# Designing a minibinder for a Bremerella DUF4259 protein

The target is a DUF4259 domain-containing protein from Bremerella.

Target sequence: MGSWGFGNFQNDAALDYVEGIADQVRSQLVHPDEIEDLLMLMAQVDMLRVLVEHCNARPPEEAELIALRDACLEIFDEEKEEFYSTPEDAAERRDIIAKTFCRFLKVRKDWD

Starting binder: SSLSFIIENADEKLTKEQKAELAALLMKEFGMSEEDADDEAFEFRIMSDVYIKEVKAIVNSGASEEEIRKLLAEAADKKGMDLPFLSEDALN

Here is the predicted structure of the unmutated complex.
């Protein structure tokens, strides 16, 4: 049982545990069919980013993150006027979605 | 120049090859390490991908190169993008 530091995620047992959780979250990252899907999906994306950034989980491939980002923004842009009462609210939510993926892509880049 | 390259090309989404060329220009113009230039080019490509309508409007505005730099820097700041090569301080 290997350890390389005293941090809570610097040992093999902790990483095995974290990868199990990350695998469950990763399996739920499907492309959205409608804008309402983004409510849970964006929390799942950001949770996986937390596991990668702070807990040493492995990230998705860059292309997979880009494709998911583009699918999320596409459905958002198609349906935002039906879901948000003002353009300002839609723009604020869009920025949060975009920033979530931007942060994850940078975290992934630093993983290597 | 990196700004000339952006003005000529960022009215559409940048390819991986164009990102690499931007990184090379940043190394040449600002003396950046390969790592720093790659990071800034990566960040700019994200902004261009996600905010393409705004980036396109800025680069096609007909403004001077310096004004386009300022507008891109303002956009980056408002979006929370880390693009120091666009800042006025990068030229000092």

All structures and binding effects described here are computed predictions, not experimental results.

## Step 1: D49→R and K78→H

Binder D49 forms a salt bridge with target R69, while binder K78 grazes target K99. Do D49→R and K78→H improve on the parent, the best design so far?

No, predicted binding is far worse, and the starting design remains the parent. The variant has no reliable placement on the target. Arginine facing R69 probably turns attraction into repulsion, though either mutation could contribute.

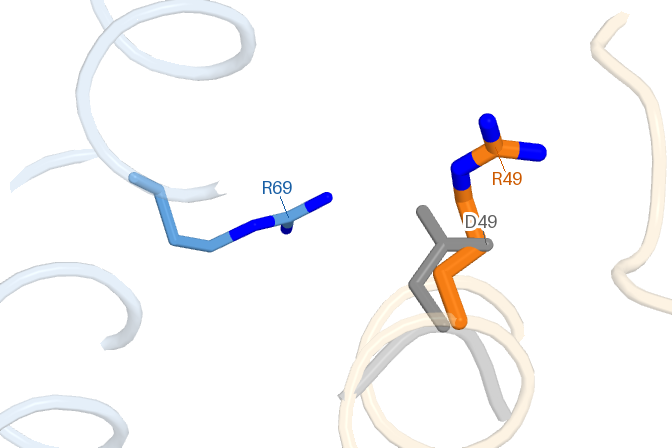
D49→R near target R69, overlaid on the parent's pose, with the old side chain gray, the new one orange and target residues blue. Throughout, dashed lines are the polar contacts of just the one model drawn; the text goes by what most predictions agree on, which may be fewer bonds.

## Step 2: F42→Q and G80→Y

Binder F42 rests against target L105, K106 and K109, and loop residue G80 brushes target K99. Do F42→Q and G80→Y hurt or help?

They hurt predicted binding badly, leaving the pose uncertain. Glutamine gives up a broad nonpolar surface, and tyrosine may strain a loop built around glycine.

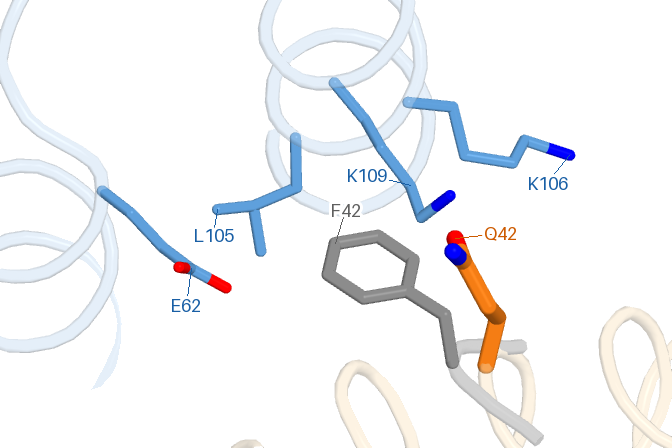
F42→Q overlaid near target E62, L105, K106 and K109.

## Step 3: D38→I and E43→D

Binder D38 pairs with target K109, and E43 both lies against and pairs with target K106. After D38→I and E43→D, does the binder attach better?

No, it is predicted to attach far less well, with no dependable pose. One acid is gone and the other shortened, which may weaken the hold on both lysines.

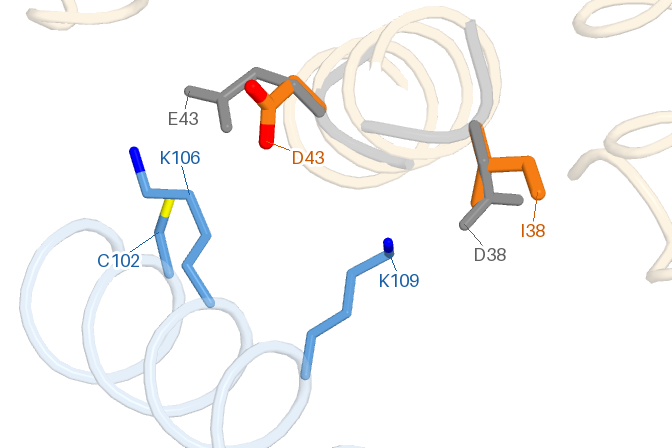
E43→D and D38→I overlaid near target C102, K106 and K109.

## Step 4: D38→N and E43→K

Imagine changing the same two acids, the partners of target K109 and K106, by D38→N and E43→K. How would affinity compare?

Predicted affinity is far lower, and no convincing complex emerges. Asparagine lacks the charge for a salt bridge, while the new lysine probably repels K106.

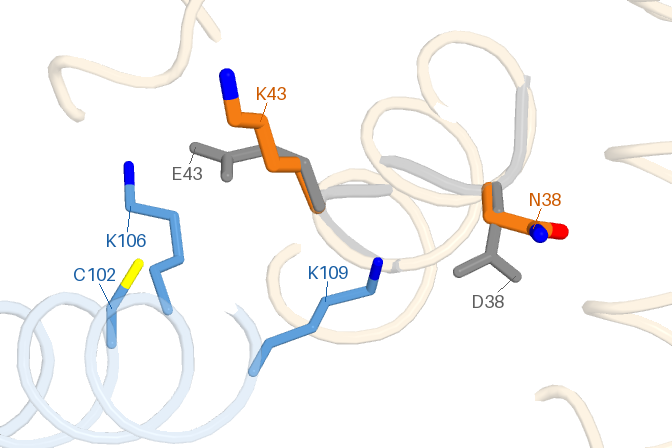
E43→K and D38→N overlaid near target C102, K106 and K109.

## Step 5: K79→W

Binder K79, on helix 4, only skims target K99. Does K79→W make a better binder?

No, a much worse one in the prediction. With no trustworthy pose to inspect, the cause is unclear, but tryptophan may be too bulky here.

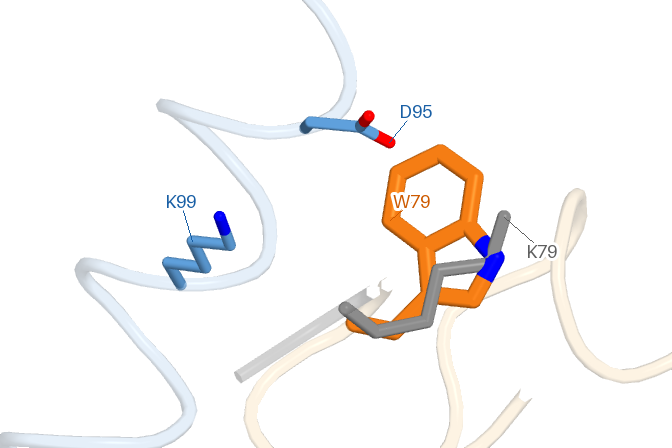
K79→W overlaid near target D95 and K99.

## Step 6: F42→E and Y51→I

Binder F42 covers target L105 and its neighboring lysines, while Y51 hydrogen-bonds to target D95. Do F42→E and Y51→I hurt or help?

They hurt greatly in the model, and the placement becomes unreliable. Glutamate is a poor match for leucine, and isoleucine's side chain cannot hydrogen-bond, so either could be responsible.

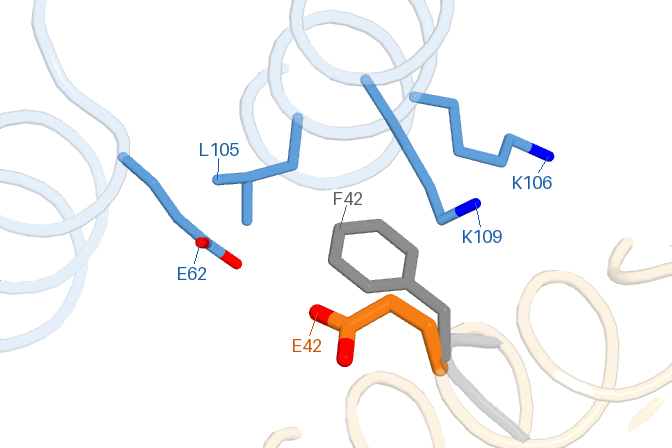
F42→E overlaid near target E62, L105, K106 and K109.

## Step 7: D39→E and D49→W

Binder D39 and D49 form salt bridges with target K109 and R69, respectively. Is attachment better after D39→E and D49→W?

No, predicted attachment is far weaker, without a clear pose. Glutamate preserves its position's charge, so the likelier culprit is the large, neutral tryptophan facing R69.

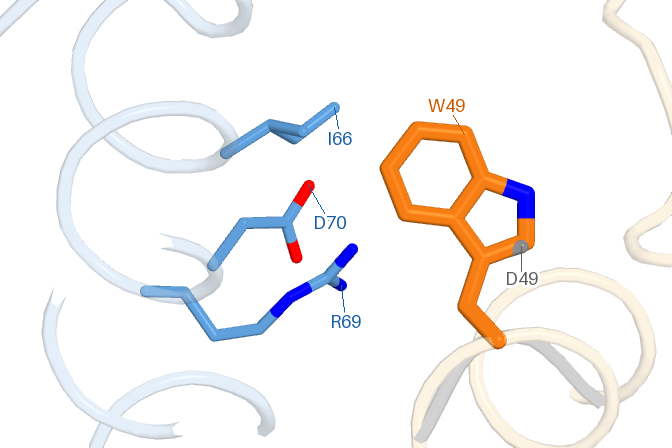
D49→W overlaid near target I66, R69 and D70.

## Step 8: V50→W

Binder V50 nestles among target R69, L73 and A98, with a backbone hydrogen bond to R94. How would a version differing only by V50→W compare?

Its predicted affinity is far lower, and it finds no settled position. A hollow that fits valine probably cannot hold tryptophan.

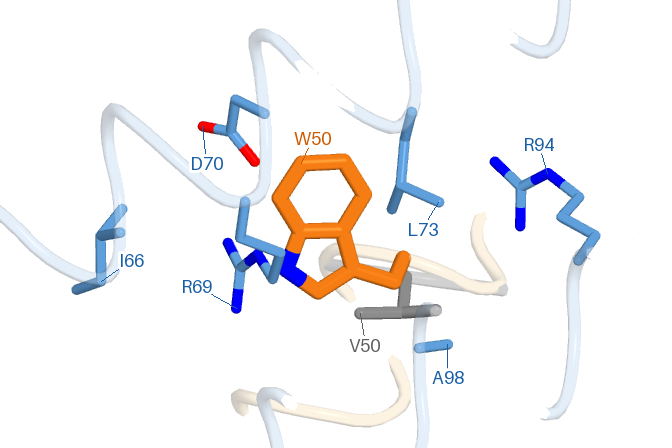
V50→W overlaid among target I66, R69, D70, L73, R94 and A98.

## Step 9: E43→L and Y51→D

Binder E43 pairs with target K106, and Y51 hydrogen-bonds to target D95. Do E43→L and Y51→D make a better binder?

No, the prediction is much worse and the pose doubtful. Leucine cannot form the salt bridge, and aspartate may repel D95.

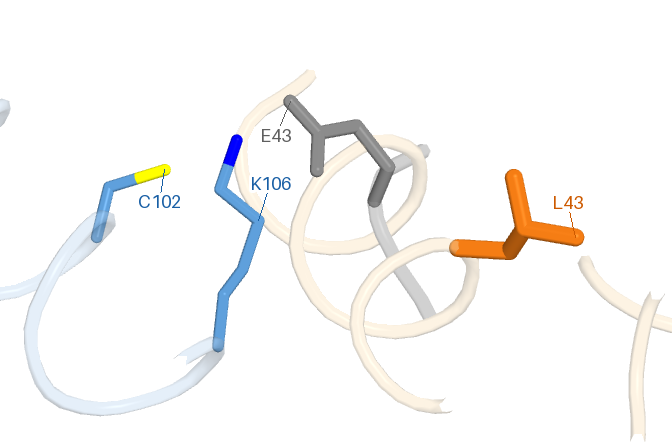
E43→L overlaid near target C102 and K106.

## Step 10: I46→M and M81→F

In the parent, still the starting design, I46 touches target C102 and L105, and loop residue M81 touches C102. Do I46→M and M81→F hurt or help?

They help predicted binding greatly, and this variant becomes the parent. M46 keeps both contacts and adds target K106, while F81 stays on C102. Binder V50 now reaches C102 too, and binder K79 pairs with target D95. A flexible methionine and a broad ring plausibly fill the space around C102 better, though their contributions cannot be separated.

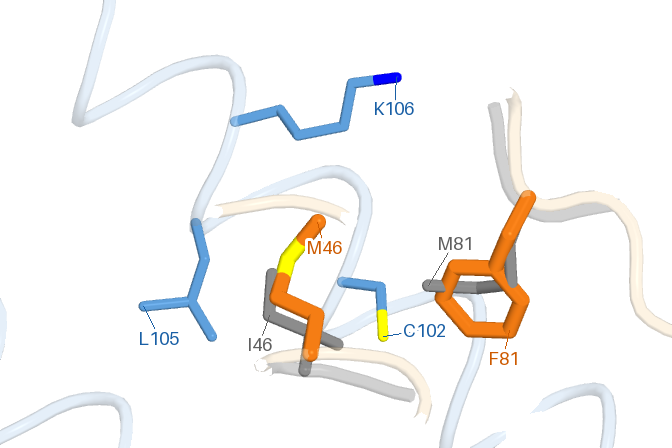
I46→M and M81→F beside target C102, L105 and K106.

## Step 11: K79→V

Binder K79 now has a salt bridge to target D95. Does the binder attach better after K79→V?

Yes, it is predicted to attach far better, and V79 joins M46 and F81 in the new parent. Valine sits against target A98, K99 and C102. Binder M46 shifts from C102 and K106 toward target I66, F42 leaves K106, and binder D39 comes near the like-charged target D110. Compact nonpolar packing seems worth more here than the salt bridge, provided the side chain avoids tryptophan's bulk.

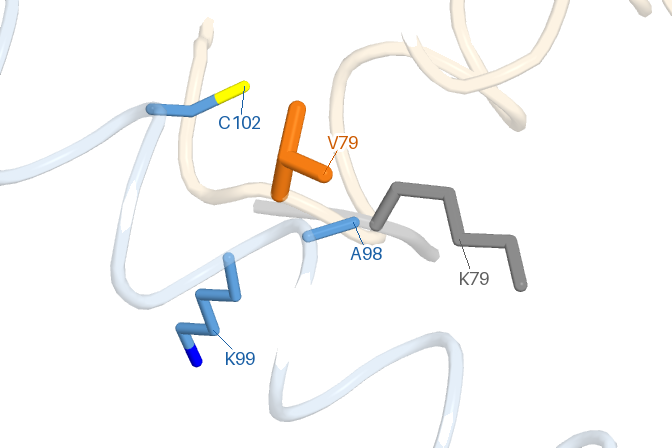
K79→V beside target A98, K99 and C102, with the old binder overlaid on the new pose.

## Step 12: F42→Y

Binder F42 now lies against target L105 and K109. How would affinity compare with F42→Y, which adds just a hydroxyl?

Predicted affinity is far lower. Tyrosine keeps both contacts and hydrogen-bonds to target E62. However, binder M46 loses I66, and V79 slips from A98 and K99 toward D95. Accommodating the hydroxyl may disturb packing elsewhere, so an extra hydrogen bond need not be a gain.

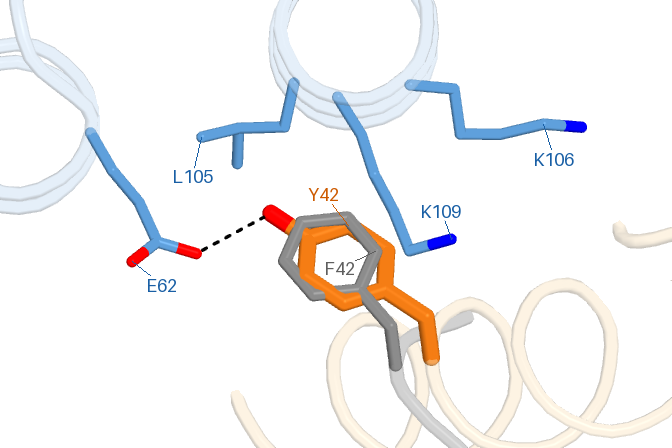
F42→Y beside target E62, L105, K106 and K109.

## Step 13: F81→L

In the parent, F81 leans on target C102 and K106. Does F81→L make a better binder?

No, predicted binding is much worse. Leucine makes no lasting contact with the target, and binder M46 trades I66 for C102. Leucine apparently lacks the reach to bridge the gap from this loop.

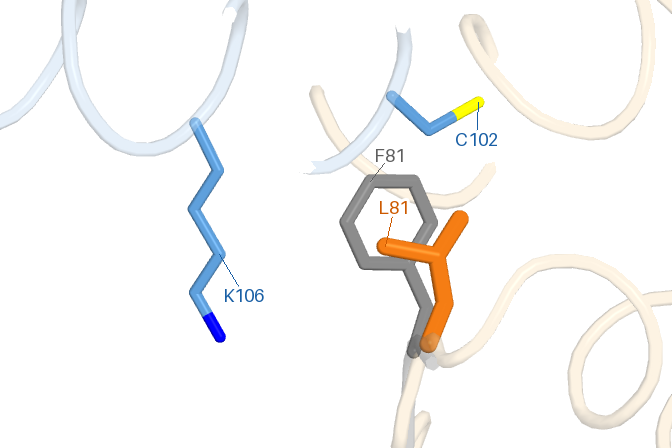
F81→L near target C102 and K106.

## Step 14: D39→Q

Binder D39 pairs with target K106 and K109 but also sits near the acidic D110. Does D39→Q hurt or help?

Neither: predicted binding is about the same, and the parent keeps D39. Glutamine simply rests against K109. Losing the salt bridges may be offset by relief from repulsion with D110.

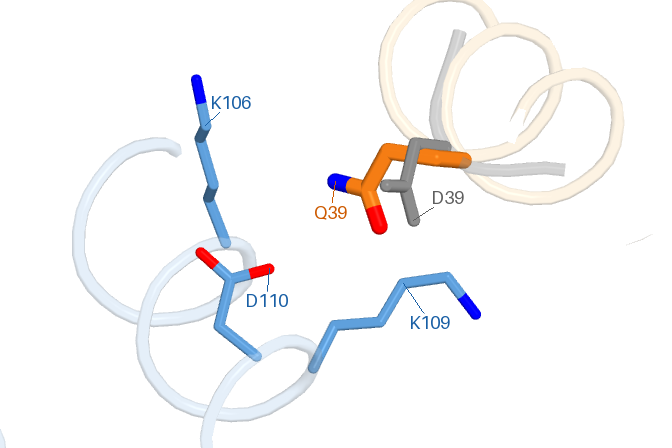
D39→Q near target K106, K109 and D110.

## Step 15: Y51→K

Binder Y51 still hydrogen-bonds to target D95. Is attachment better after Y51→K?

No, it is far poorer in the prediction, with no credible pose. Lysine could in principle pair with D95, so charge complementarity seems insufficient. Tyrosine's rigid shape and hydroxyl may both matter, which would also fit the isoleucine and aspartate variants.

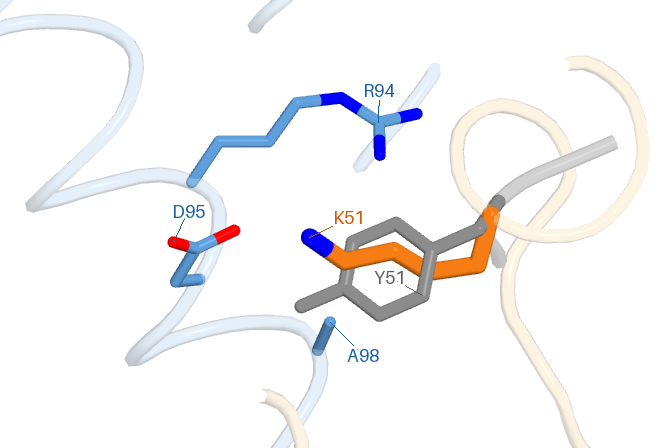
Y51→K overlaid near target R94, D95 and A98.

## Step 16: M47→S

Binder M47, on helix 3, makes only glancing contact with target C102. How would a version with M47→S compare?

Its predicted affinity is far lower, and its placement is uncertain. So slight a contact does not explain this. Methionine may support the binder's own fold, which the small, polar serine could loosen.

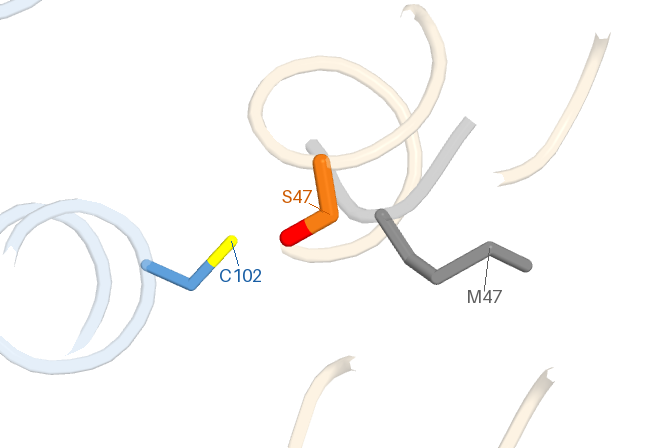
M47→S overlaid near target C102.

## Step 17: E43→M

Binder E43 offers target K106 both packing and an opposite charge. Does E43→M make a better binder?

No, a far worse one by prediction. Methionine touches C102 and K106, and binder D39 also settles against K106, but the salt bridge from position 43 disappears and V79 loses target A98. Nonpolar contact apparently cannot replace that charge pair.

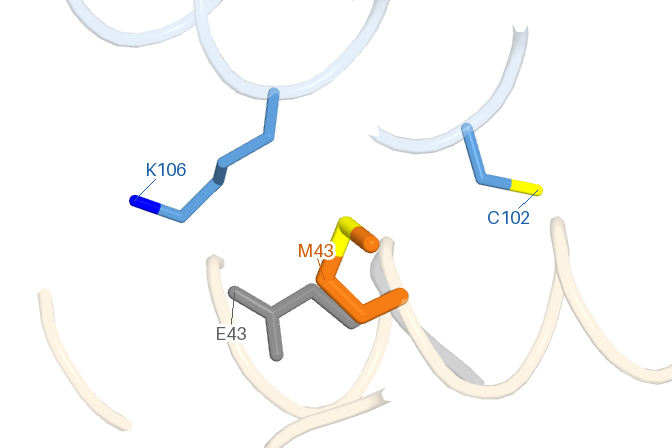
E43→M beside target C102 and K106.

## Step 18: V79→A and F81→S

Binder V79 covers target A98, K99 and C102, while F81 covers C102 and K106. Do V79→A and F81→S hurt or help?

They hurt predicted binding severely, and no reliable pose remains. Shrinking both side chains probably strips away much of the packing around C102.

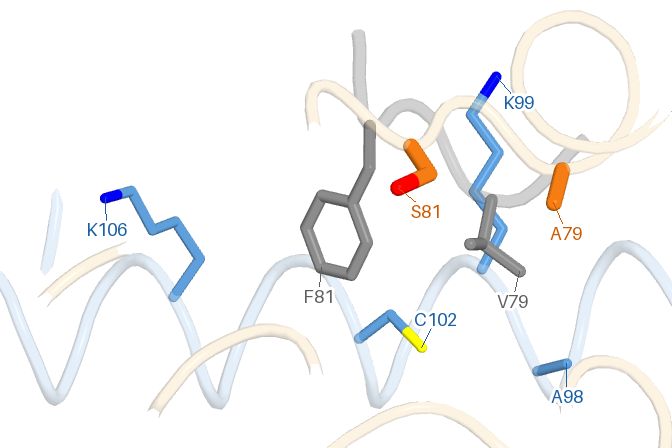
V79→A and F81→S overlaid near target A98, K99, C102 and K106.

## Step 19: E43→D and V79→K

Binder E43 pairs with target K106, and V79 sits on A98, K99 and C102. Does the binder attach better after E43→D and V79→K?

No, predicted attachment is far weaker. D43 keeps the salt bridge but not the packing. K79 pairs with target D95 and makes a backbone hydrogen bond to K99. Binder K13 gains a salt bridge to target D70 and F42 regains K106, while M46 loses I66. Step 11 suggests that giving up valine explains at least part of the decline.

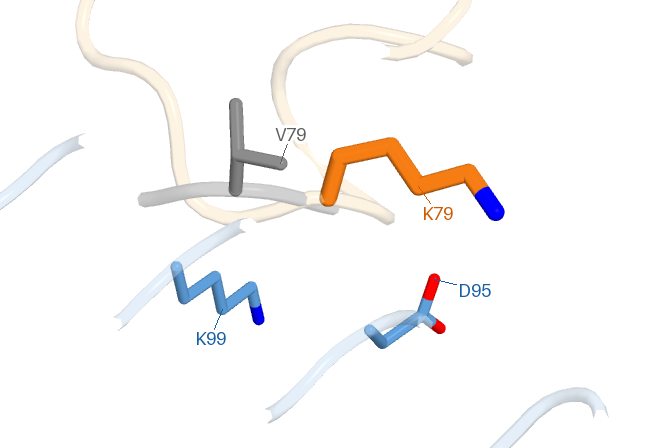
V79→K near target D95 and K99, with the old binder overlaid on the new pose.

## What the predictions favor

The best design comes from step 11 and carries I46→M, K79→V and M81→F. It is predicted to bind far better than the start, with a confidently modelled interface.

Final binder: SSLSFIIENADEKLTKEQKAELAALLMKEFGMSEEDADDEAFEFRMMSDVYIKEVKAIVNSGASEEEIRKLLAEAADKVGFDLPFLSEDALN

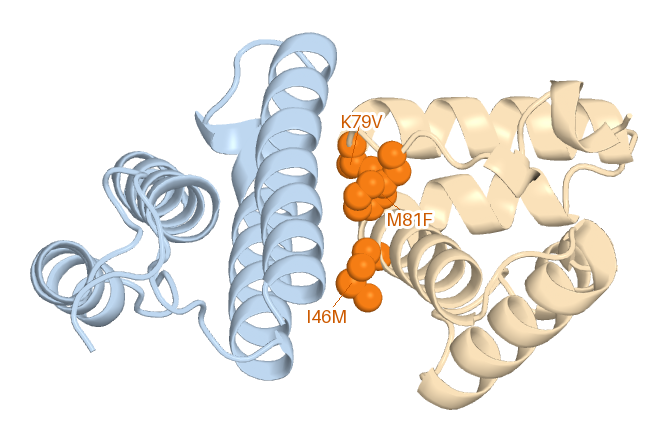
The final complex, with the target pale blue, the binder pale orange and the side chains that differ from the start as orange spheres.

The predictions favor closely fitted nonpolar side chains against the target's helices. On the binder, that means phenylalanine at 42 against L105, methionine at 46 against I66 and L105, small valines at 50 and 79 around A98 and C102, and phenylalanine at 81 over C102. M47 is worth keeping despite its minimal contact.

Around this core, they favor binder E43 facing target K106 and binder Y51 facing D95. Binder D38 and D49 appear to suit K109 and R69, though neither was changed alone. Position 39 tolerates neutral glutamine.

They disfavor tryptophan at 50 or 79, smaller side chains at 81, removing the charge at 43, and trading snug packing for a polar bond at 42 or 79.